# Side-chain replacements in a minibinder against a Bifidobacterium acetyltransferase

The starting design was a 75-residue minibinder that laid four helices against a GNAT family acetyltransferase from Bifidobacterium. All structures and binding outcomes described here were computed, and none came from measurement.

Target sequence: MEDRIIVRHIASQDFETKAAVQAQTWRETYKGLLPQWLVDRITPEFALSVTKRHDPATVFVAFVDGRLVGFAEFCDPARPPSDYPETAELASLYVLKQCQGLGIGRRLVESVFAAVSRPRLVLWVFDGNLKAQAFYRHMGFEPTGRFQLEDGGELRSSEFANFDASVSA

Starting binder sequence: HKMTDEELREKLKEEMGEEFDEFFDSLVEEWPSSGESSTNEAIQEKFKGMTNDELYEYLRRQYRKFRERKKEEAQ

Computed backbone of the complex, before any changes:
């Protein structure tokens, strides 16, 4: 009870709860945007299978008062095209909407910082997601100038880094 | 007329045949981790306002990538 927010690596006892949160979050995200028959494929069982395939050492879960409310995953090393030397990647970050603004995202990112074997971290964020960009700037990330266009050319993601990507030495 | 959800499903099933379920399971598995480091709001922005015609073309592109990956793994 001394810390209302607890962040730690995922363990096998967390798998079902994390999978249930992920499936619920995914379905809420896509409801009304994608056909229901497609959304219906995102079951807790599907999310559990995904959760079990990932290396627990690369996954953090966050709790508030014993309830799982968020998670983050990293890749070490970073995935292409972000193949900078000595660089890992924050691959995903999620916090339940009603729990945002409580410092949970910061705690998750800090835990990833502490866990990666490399001093450098990159991530990708959609250009239209100004809230996430502001959050990552507060965490010490800045745009590198690299970006990707989705198929169809309309949606753009920008690479952010906690290091100066123009100086690779 | 705009393509309905059922019409979209039927067109994709005709095109993908027996690979329909395998493709969509693979696609859905990759969505949460496919290079997205943002909140679910950013994922919603990606699909916001897509018509079923646009979604059809998007899914066909992902299916072609899935087919190429599957061929490489079979070697």
């Amino acid at each position: 009870m001394e810390d209302r927010i607890i962040v730690r690596h995922i363990a096998s006892q967390d798998f079902e709860t994390k999978a249930a949160v992920q499936a619920q979050t995914w379905r809420e995200t896509y409801k009304g945007l994608l056909p229901q028959w497609l959304v219906d494929r995102i079951t807790p069982e599907f999310a559990l299978s995904v959760t079990k395939r990932h290396d627990p050492a690369t996954v953090f879960v966050a709790f508030v008062d014993g309830r799982l409310v968020g998670f983050a995953e990293f890749c070490d090393p970073a995935r292409p095209p972000s193949d900078y030397p000595e660089t890992a990647e924050l691959a995903s970050l999620y916090v339940l909407k009603q729990c945002q603004g409580l410092g949970i995202g910061r705690r998750l990112v800090e835990s990833v910082f502490a866990a990666v074997s490399r001093p450098r971290l990159v991530l990708w964020v959609f250009d239209g997601n100004l809230k996430a960009q502001a959050f990552y700037r507060h965490m010490g990330f800045e745009p590198t100038g690299r970006f990707q266009l989705e198929d169809g050319g309309e949606l753009r993601s920008s690479e952010f880094a906690n290091f100066d990507a123009s100086v690779s030495a | 007329h705009k393509m309905t959800d059922e019409e979209l499903r039927e067109k994709l099933k005709e095109e993908m045949g027996e690979e329909f379920d395998e493709f969509f399971d693979s696609l859905v598995e990759e969505w949460p981790s496919s290079g997205e480091s943002s909140t679910n709001e950013a994922i919603q922005e990606k699909f916001k306002g897509m018509t079923n015609d646009e979604l059809y073309e998007y899914l066909r592109r992902q299916y072609r990538k899935f087919r190429e990956r599957k061929k490489e793994e079979a070697q």

Binder Leu8, Arg9 and Leu12 in helix 1, with Phe20 and Phe24 in helix 2, gathered around target Trp37. Helix 2 also paired acidic side chains with target Arg41 and Arg53 and ran past target Phe46 and Trp26. A loop led into helix 3, which lay against target Thr29, Tyr30 and Phe126, while helix 4 reached target Leu34, Pro35 and Asp151. Each round modified the running best, initially this design.

1. Once Pro32 to Met, Ser37 to Asn and Phe47 to Leu were in the sequence, predicted affinity was much higher. In helix 2, proline had touched only target Trp26, whereas methionine also reached Gln22, Phe46 and Ala47 and made a backbone hydrogen bond to Gln22. Binder Asn37 had no lasting partner, and Leu47 kept target Tyr30 and Leu34 but left Leu33. The flexible, nonpolar methionine plausibly suited this aromatic patch, but the binder also repositioned, and no single replacement could be credited. All three were carried forward.

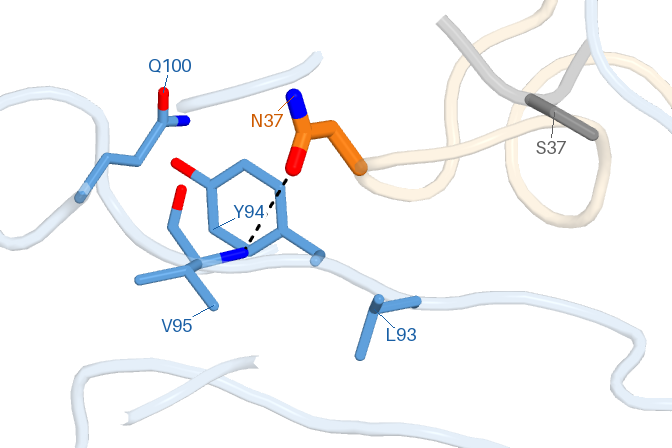
Ser37 to Asn near target Leu93, Tyr94 and Val95, with the old binder laid onto the new pose, the old side chain gray, the new one orange and target residues blue. The close-ups each come from a single predicted structure, whose polar contacts are dashed; the text counts only contacts that most of the models share.

2. The predicted outcome of Trp31 to Tyr, Glu36 to Ala and Glu41 to Lys was a loss of engagement with the target. Binder Trp31 had rested against target Trp26, Tyr30 and Leu34, while the smaller tyrosine only grazed Trp26. In helix 3, lysine gave up the glutamate's contact with target Phe126 and hydrogen bond to Asn129. A new backbone hydrogen bond from binder Ala36 to target Ala91 apparently could not compensate.

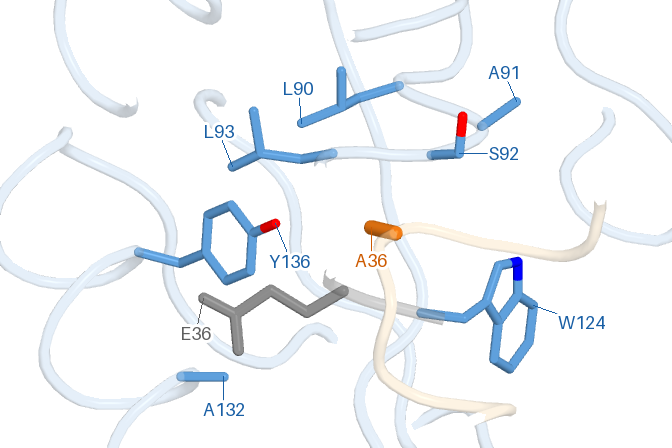
Glu36 to Ala among target residues including Ala91, Ser92 and Leu93.

3. Under Arg9 to Val, Glu29 to Leu and Tyr58 to Leu, modelled binding was severely impaired. Valine still touched target Trp37. Binder Leu29 kept target Val50 but lost Phe46 and the salt bridge to Arg53, and Leu58 in helix 4 could not reproduce the tyrosine's hydrogen bond to target Glu150. With three helices altered and the pose displaced, this round alone could not locate the damage.

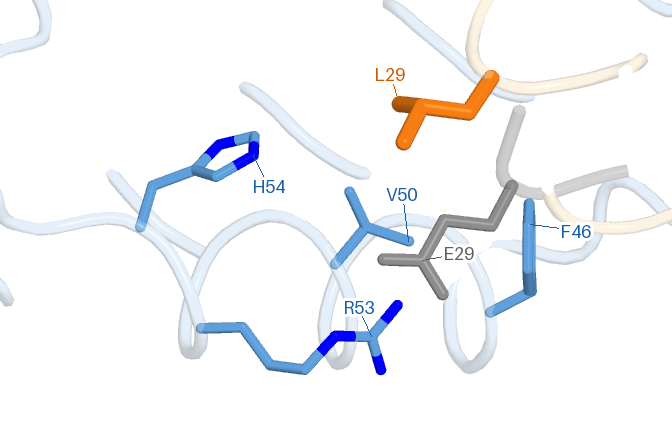
Glu29 to Leu beside target Phe46, Val50, Arg53 and His54.

4. What Phe20 to Ile, Ser38 to Arg and Asn40 to Val did to predicted binding was weaken it. Isoleucine did not maintain the phenylalanine's contact with target Trp37. The new loop arginine lay against target Trp124 but brought its positive charge near target Arg79, while binder Val40 gained target Trp26. Lost aromatic packing and charge repulsion were both plausible causes.

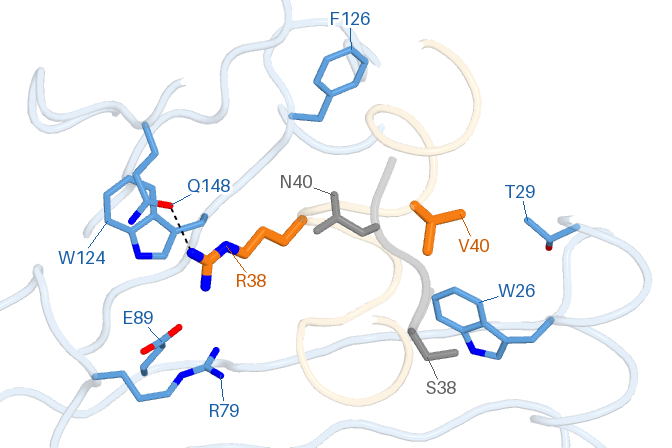
Ser38 to Arg and Asn40 to Val near target Trp26, Arg79 and Trp124, with the old binder superimposed on the new pose.

5. Versus the running best, the Leu12 to Tyr variant was predicted to bind about equally well. Either side chain at this helix 1 position leaned on target Trp37, and the added ring and hydroxyl found no further partner. The position seemed to accept aliphatic or aromatic bulk, and leucine was retained.

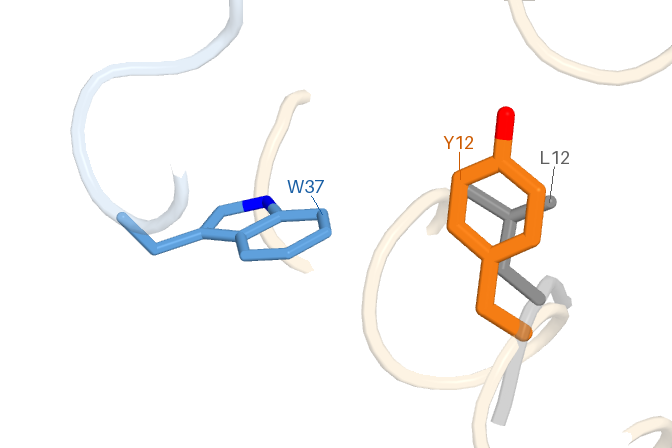
Leu12 to Tyr next to target Trp37.

6. Modelling Glu29 to Tyr suggested essentially unchanged binding. Both residues lay on target Phe46 and Val50, but tyrosine packed against target Arg53 where glutamate had formed a salt bridge. An aromatic ring can associate favorably with arginine, which may have offset the missing charge pair. Glutamate stayed.

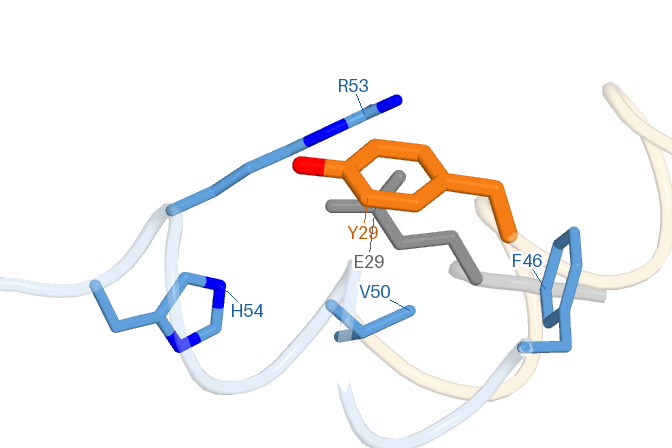
Glu29 to Tyr with target Phe46, Val50, Arg53 and His54.

7. With Glu29 to Tyr, Glu36 to Ile and Lys46 to His in the sequence, expected affinity was about the same. Binder Tyr29 now hydrogen-bonded to target His54 but left Phe46, and Ile36 only brushed target Leu93 and Tyr94. In helix 3, histidine replaced the lysine's glancing contacts with a hydrogen bond to target Asp151 and packing against Asp151 and Leu155. Losses elsewhere, including binder Glu41 against target Phe126, may have balanced these gains. None of the replacements was kept.

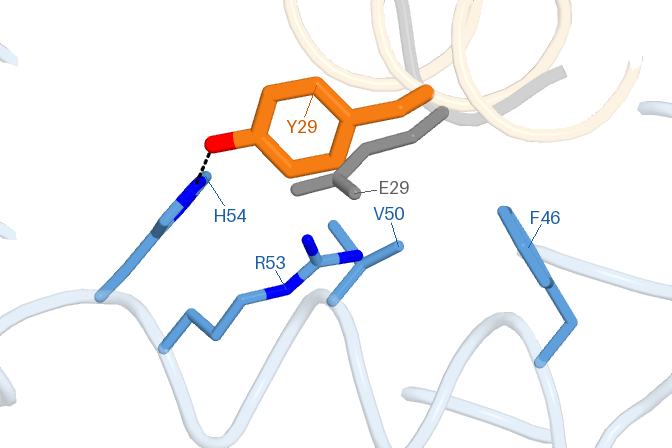
Glu29 to Tyr in the triple variant, alongside target Val50, Arg53 and His54.

8. For Phe24 to Tyr, the computed outcome was a loss in binding. The phenylalanine in helix 2 had nestled among target Trp37, Leu38 and Arg41. Tyrosine hydrogen-bonded to the backbone of target Leu38 but no longer touched Trp37, and binder Trp31 lost target Leu34. Accommodating the hydroxyl probably disturbed nonpolar packing worth more than the new bond.

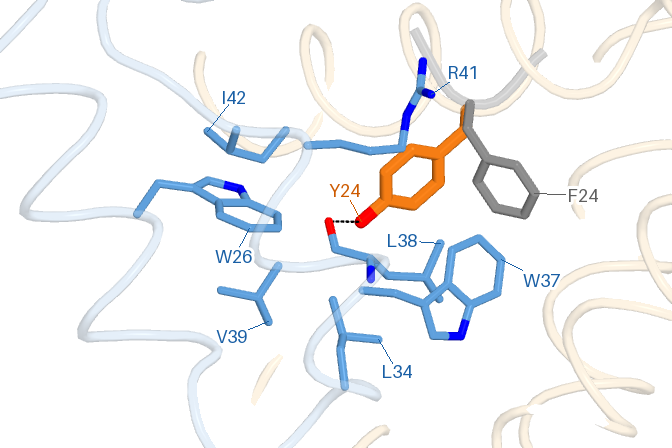
Phe24 to Tyr amid target residues including Trp37, Leu38 and Arg41.

9. Binding under Asp5 to Gly, Leu55 to Tyr and Tyr58 to Phe was predicted to be greatly impaired. Glycine preserved the backbone hydrogen bond to target Trp37 but lost contact with Pro35. Binder Tyr55 kept the leucine's partners and added a bond to the backbone of target Leu33. Binder Phe58, lacking a hydroxyl, exchanged the bond to target Glu150 for contact with Asp151, and binder Glu41 came away from target Phe126 and Asn129. Any of these losses could have contributed.

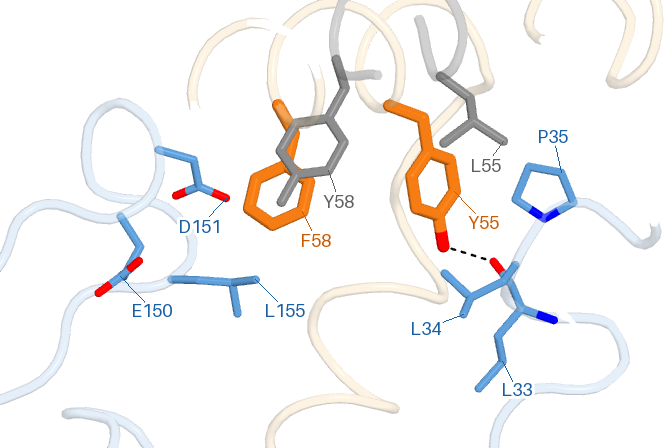
Leu55 to Tyr and Tyr58 to Phe with target Leu33, Leu34, Pro35, Glu150 and Asp151.

10. What Arg9 to Val did on its own was weaken predicted binding sharply. Both side chains touched target Trp37, so their direct contacts did not explain the drop. However, binder Asp5 lost its backbone hydrogen bond to that tryptophan, as in round 3. Short, branched valine favors helices less than arginine does and may have unsettled helix 1. This replacement could have accounted for much of the round 3 result.

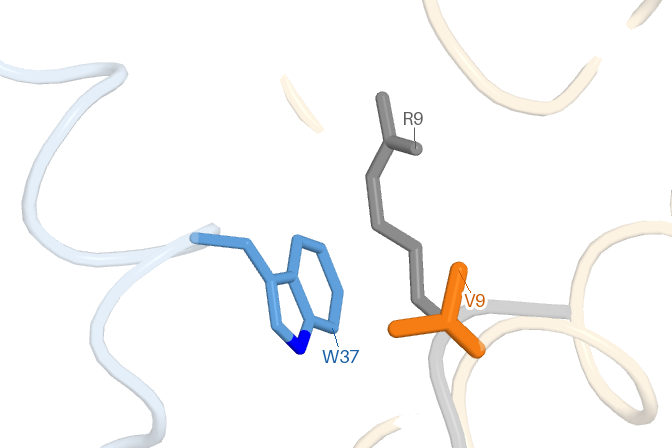
Arg9 to Val beside target Trp37.

11. Compared with the running best, the Asp21 to Ser variant was expected to be a similarly good binder. Serine retained the backbone hydrogen bond to target Arg41 while giving up the salt bridge. That charge pair appeared dispensable, perhaps because binder Asp25, one helical turn away, paired with the same arginine. The running best kept its aspartate.

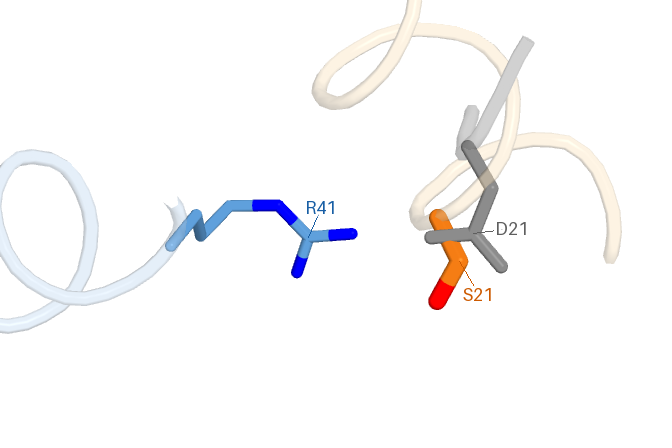
Asp21 to Ser next to target Arg41.

12. Evaluating Met32 to His suggested poorer predicted binding. Histidine hydrogen-bonded to target Trp26 and Tyr30 but abandoned the methionine's contacts with Gln22, Phe46 and Ala47. The binder moved, and its Phe24 lost target Trp37. Here a long nonpolar side chain seemed more useful than a polar ring, which supported a role for methionine in round 1.

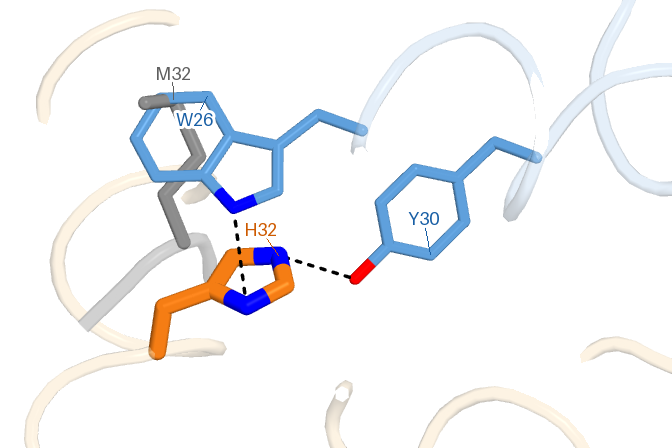
Met32 to His near target Trp26 and Tyr30, with the old binder overlaid on the new pose.

13. Once Ser34 to Gly was in place, computed affinity was higher. This loop serine had no persistent contact, and glycine only skimmed target Ala91 and Ser92. The gains appeared further along: binder Asn37 hydrogen-bonded to the backbone of target Leu93 and met Tyr136, while binder Thr39 reached target Ser157. Glycine permits backbone angles that other residues disfavor, so it may have let the loop settle against the target's strands. This variant became the running best.

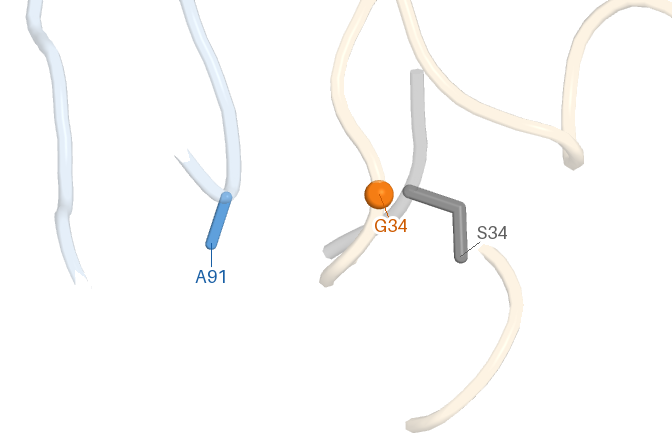
Ser34 to Gly beside target Ala91.

14. The modelled result of Trp31 to Phe, Asn37 to Ser and Tyr58 to Leu was a loss of engagement. Phenylalanine kept target Tyr30 but traded Leu34 for Trp26. The shorter serine lacked the asparagine's hydrogen bonds to target Leu93 and Tyr136, and leucine again removed the bond to target Glu150. Losing polar links in both the loop and helix 4 was a reasonable explanation, though the effects could not be separated.

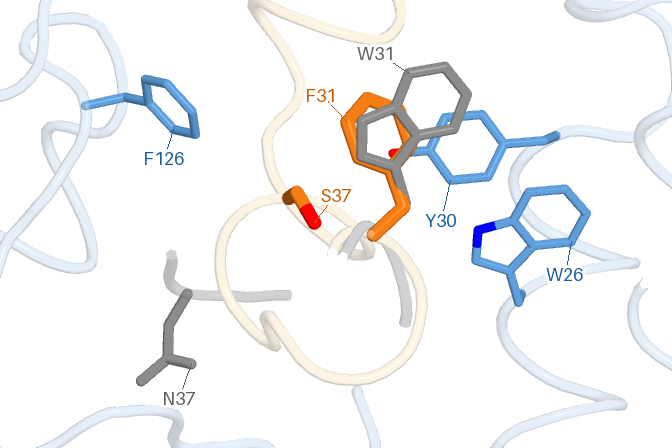
Asn37 to Ser and Trp31 to Phe near target Trp26, Tyr30 and Phe126, with the old binder fitted onto the new pose.

15. Under Arg9 to Met, Asp25 to Ile and Asn37 to Leu, predicted binding was impaired. Methionine stayed on target Trp37, and isoleucine kept target Phe46 but forfeited the salt bridge to Arg41. Binder Leu37 made backbone hydrogen bonds with target Leu93 and Val95 and reached Ala132 and Phe135, leaving Tyr136. The pose changed, and binder Asp5 lost target Pro35 and Trp37, so the new loop contacts may have come at the expense of the first two helices.

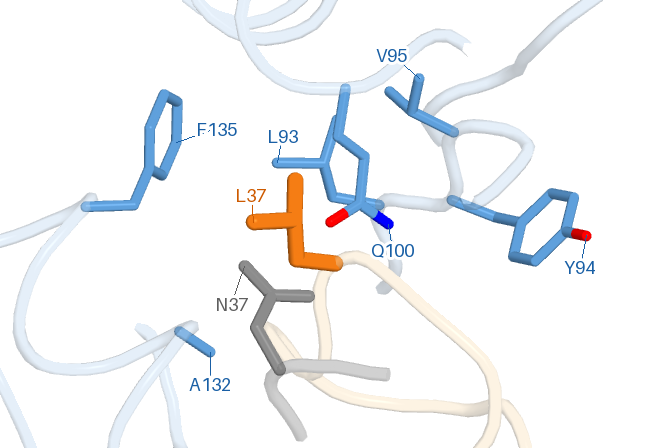
Asn37 to Leu near target Leu93, Val95, Ala132 and Phe135, with the old binder laid over the new pose.

16. The combined effect of Arg9 to Lys, Glu36 to Val and Thr39 to Glu was to weaken computed binding. Lysine remained against target Trp37. Valine left target Tyr94 for a largely nonpolar group including Leu90, Val125 and Tyr136, while binder position 39 moved from target Ser157 to Tyr94. Binder Asn37 switched its bond from the backbone of target Leu93 to that of Phe126, and binder Trp31 lost target Tyr30. The rearranged loop gained packing, so the contacts did not clearly explain the decline.

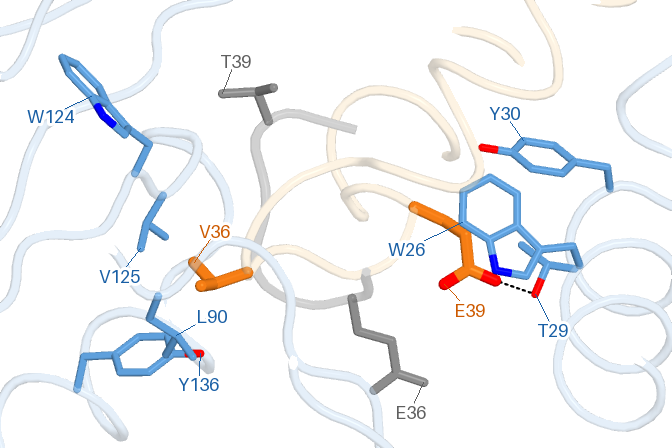
Glu36 to Val and Thr39 to Glu with target Leu90, Val125 and Tyr136, the old binder superimposed on the new pose.

17. Against the running best, the Ser38 to Gly variant was predicted to be about as good a binder. Glycine lost the serine's backbone hydrogen bond with target Trp124, and binder Asn37 lost its bond to target Leu93 and its packing against Tyr136. These loop contacts therefore seemed dispensable, a caution against assigning them the whole gain in round 13. Serine was retained.

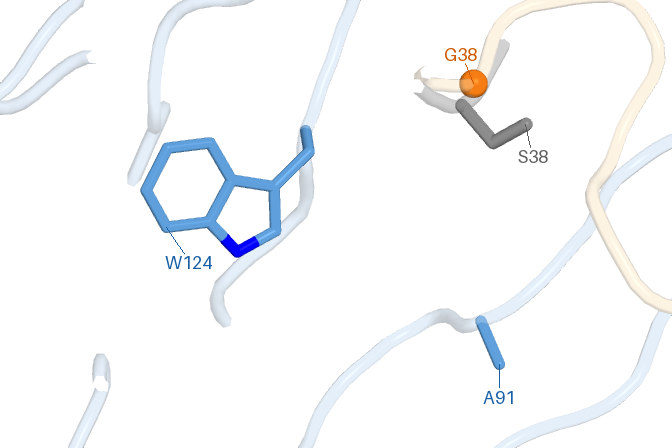
Ser38 to Gly with target Ala91 and Trp124.

The best design overall came from round 13 and carried Pro32 to Met, Ser34 to Gly, Ser37 to Asn and Phe47 to Leu. It was predicted to bind far better than the start, with a confidently modelled interface.

Final binder sequence: HKMTDEELREKLKEEMGEEFDEFFDSLVEEWMSGGENSTNEAIQEKLKGMTNDELYEYLRRQYRKFRERKKEEAQ

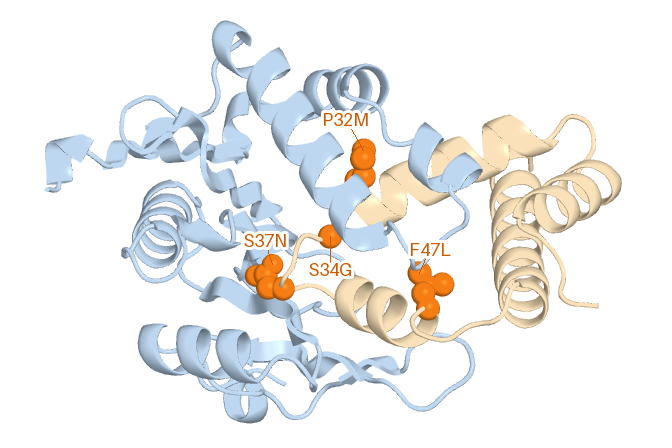
The final complex, with the target pale blue, the binder pale orange and side chains that differ from the start as orange spheres.

For this target, the predictions favored a binder that enclosed target Trp37 and covered the aromatic surface formed by Trp26, Tyr30 and Phe46. Single replacements gave the clearest preferences on the binder: arginine over valine at position 9, a ring without a hydroxyl at 24, flexible nonpolar methionine at 32 and glycine in the loop at 34. Combined replacements gave less certain support for large aromatic Trp31, acidic Asp25 opposite target Arg41, and the hydrogen-bonding side chains of binder Asn37, Glu41 and Tyr58, facing target Tyr136, Asn129 and Glu150 respectively.

The binder tolerated tyrosine at 12 or 29, serine at 21 and glycine at 38. The predictions argued against valine at 9 and, more tentatively, a positive charge near target Arg79. They also disfavored polar groups at binder positions 24 and 32, where new hydrogen bonds came with the loss of packing against the target's aromatic side chains.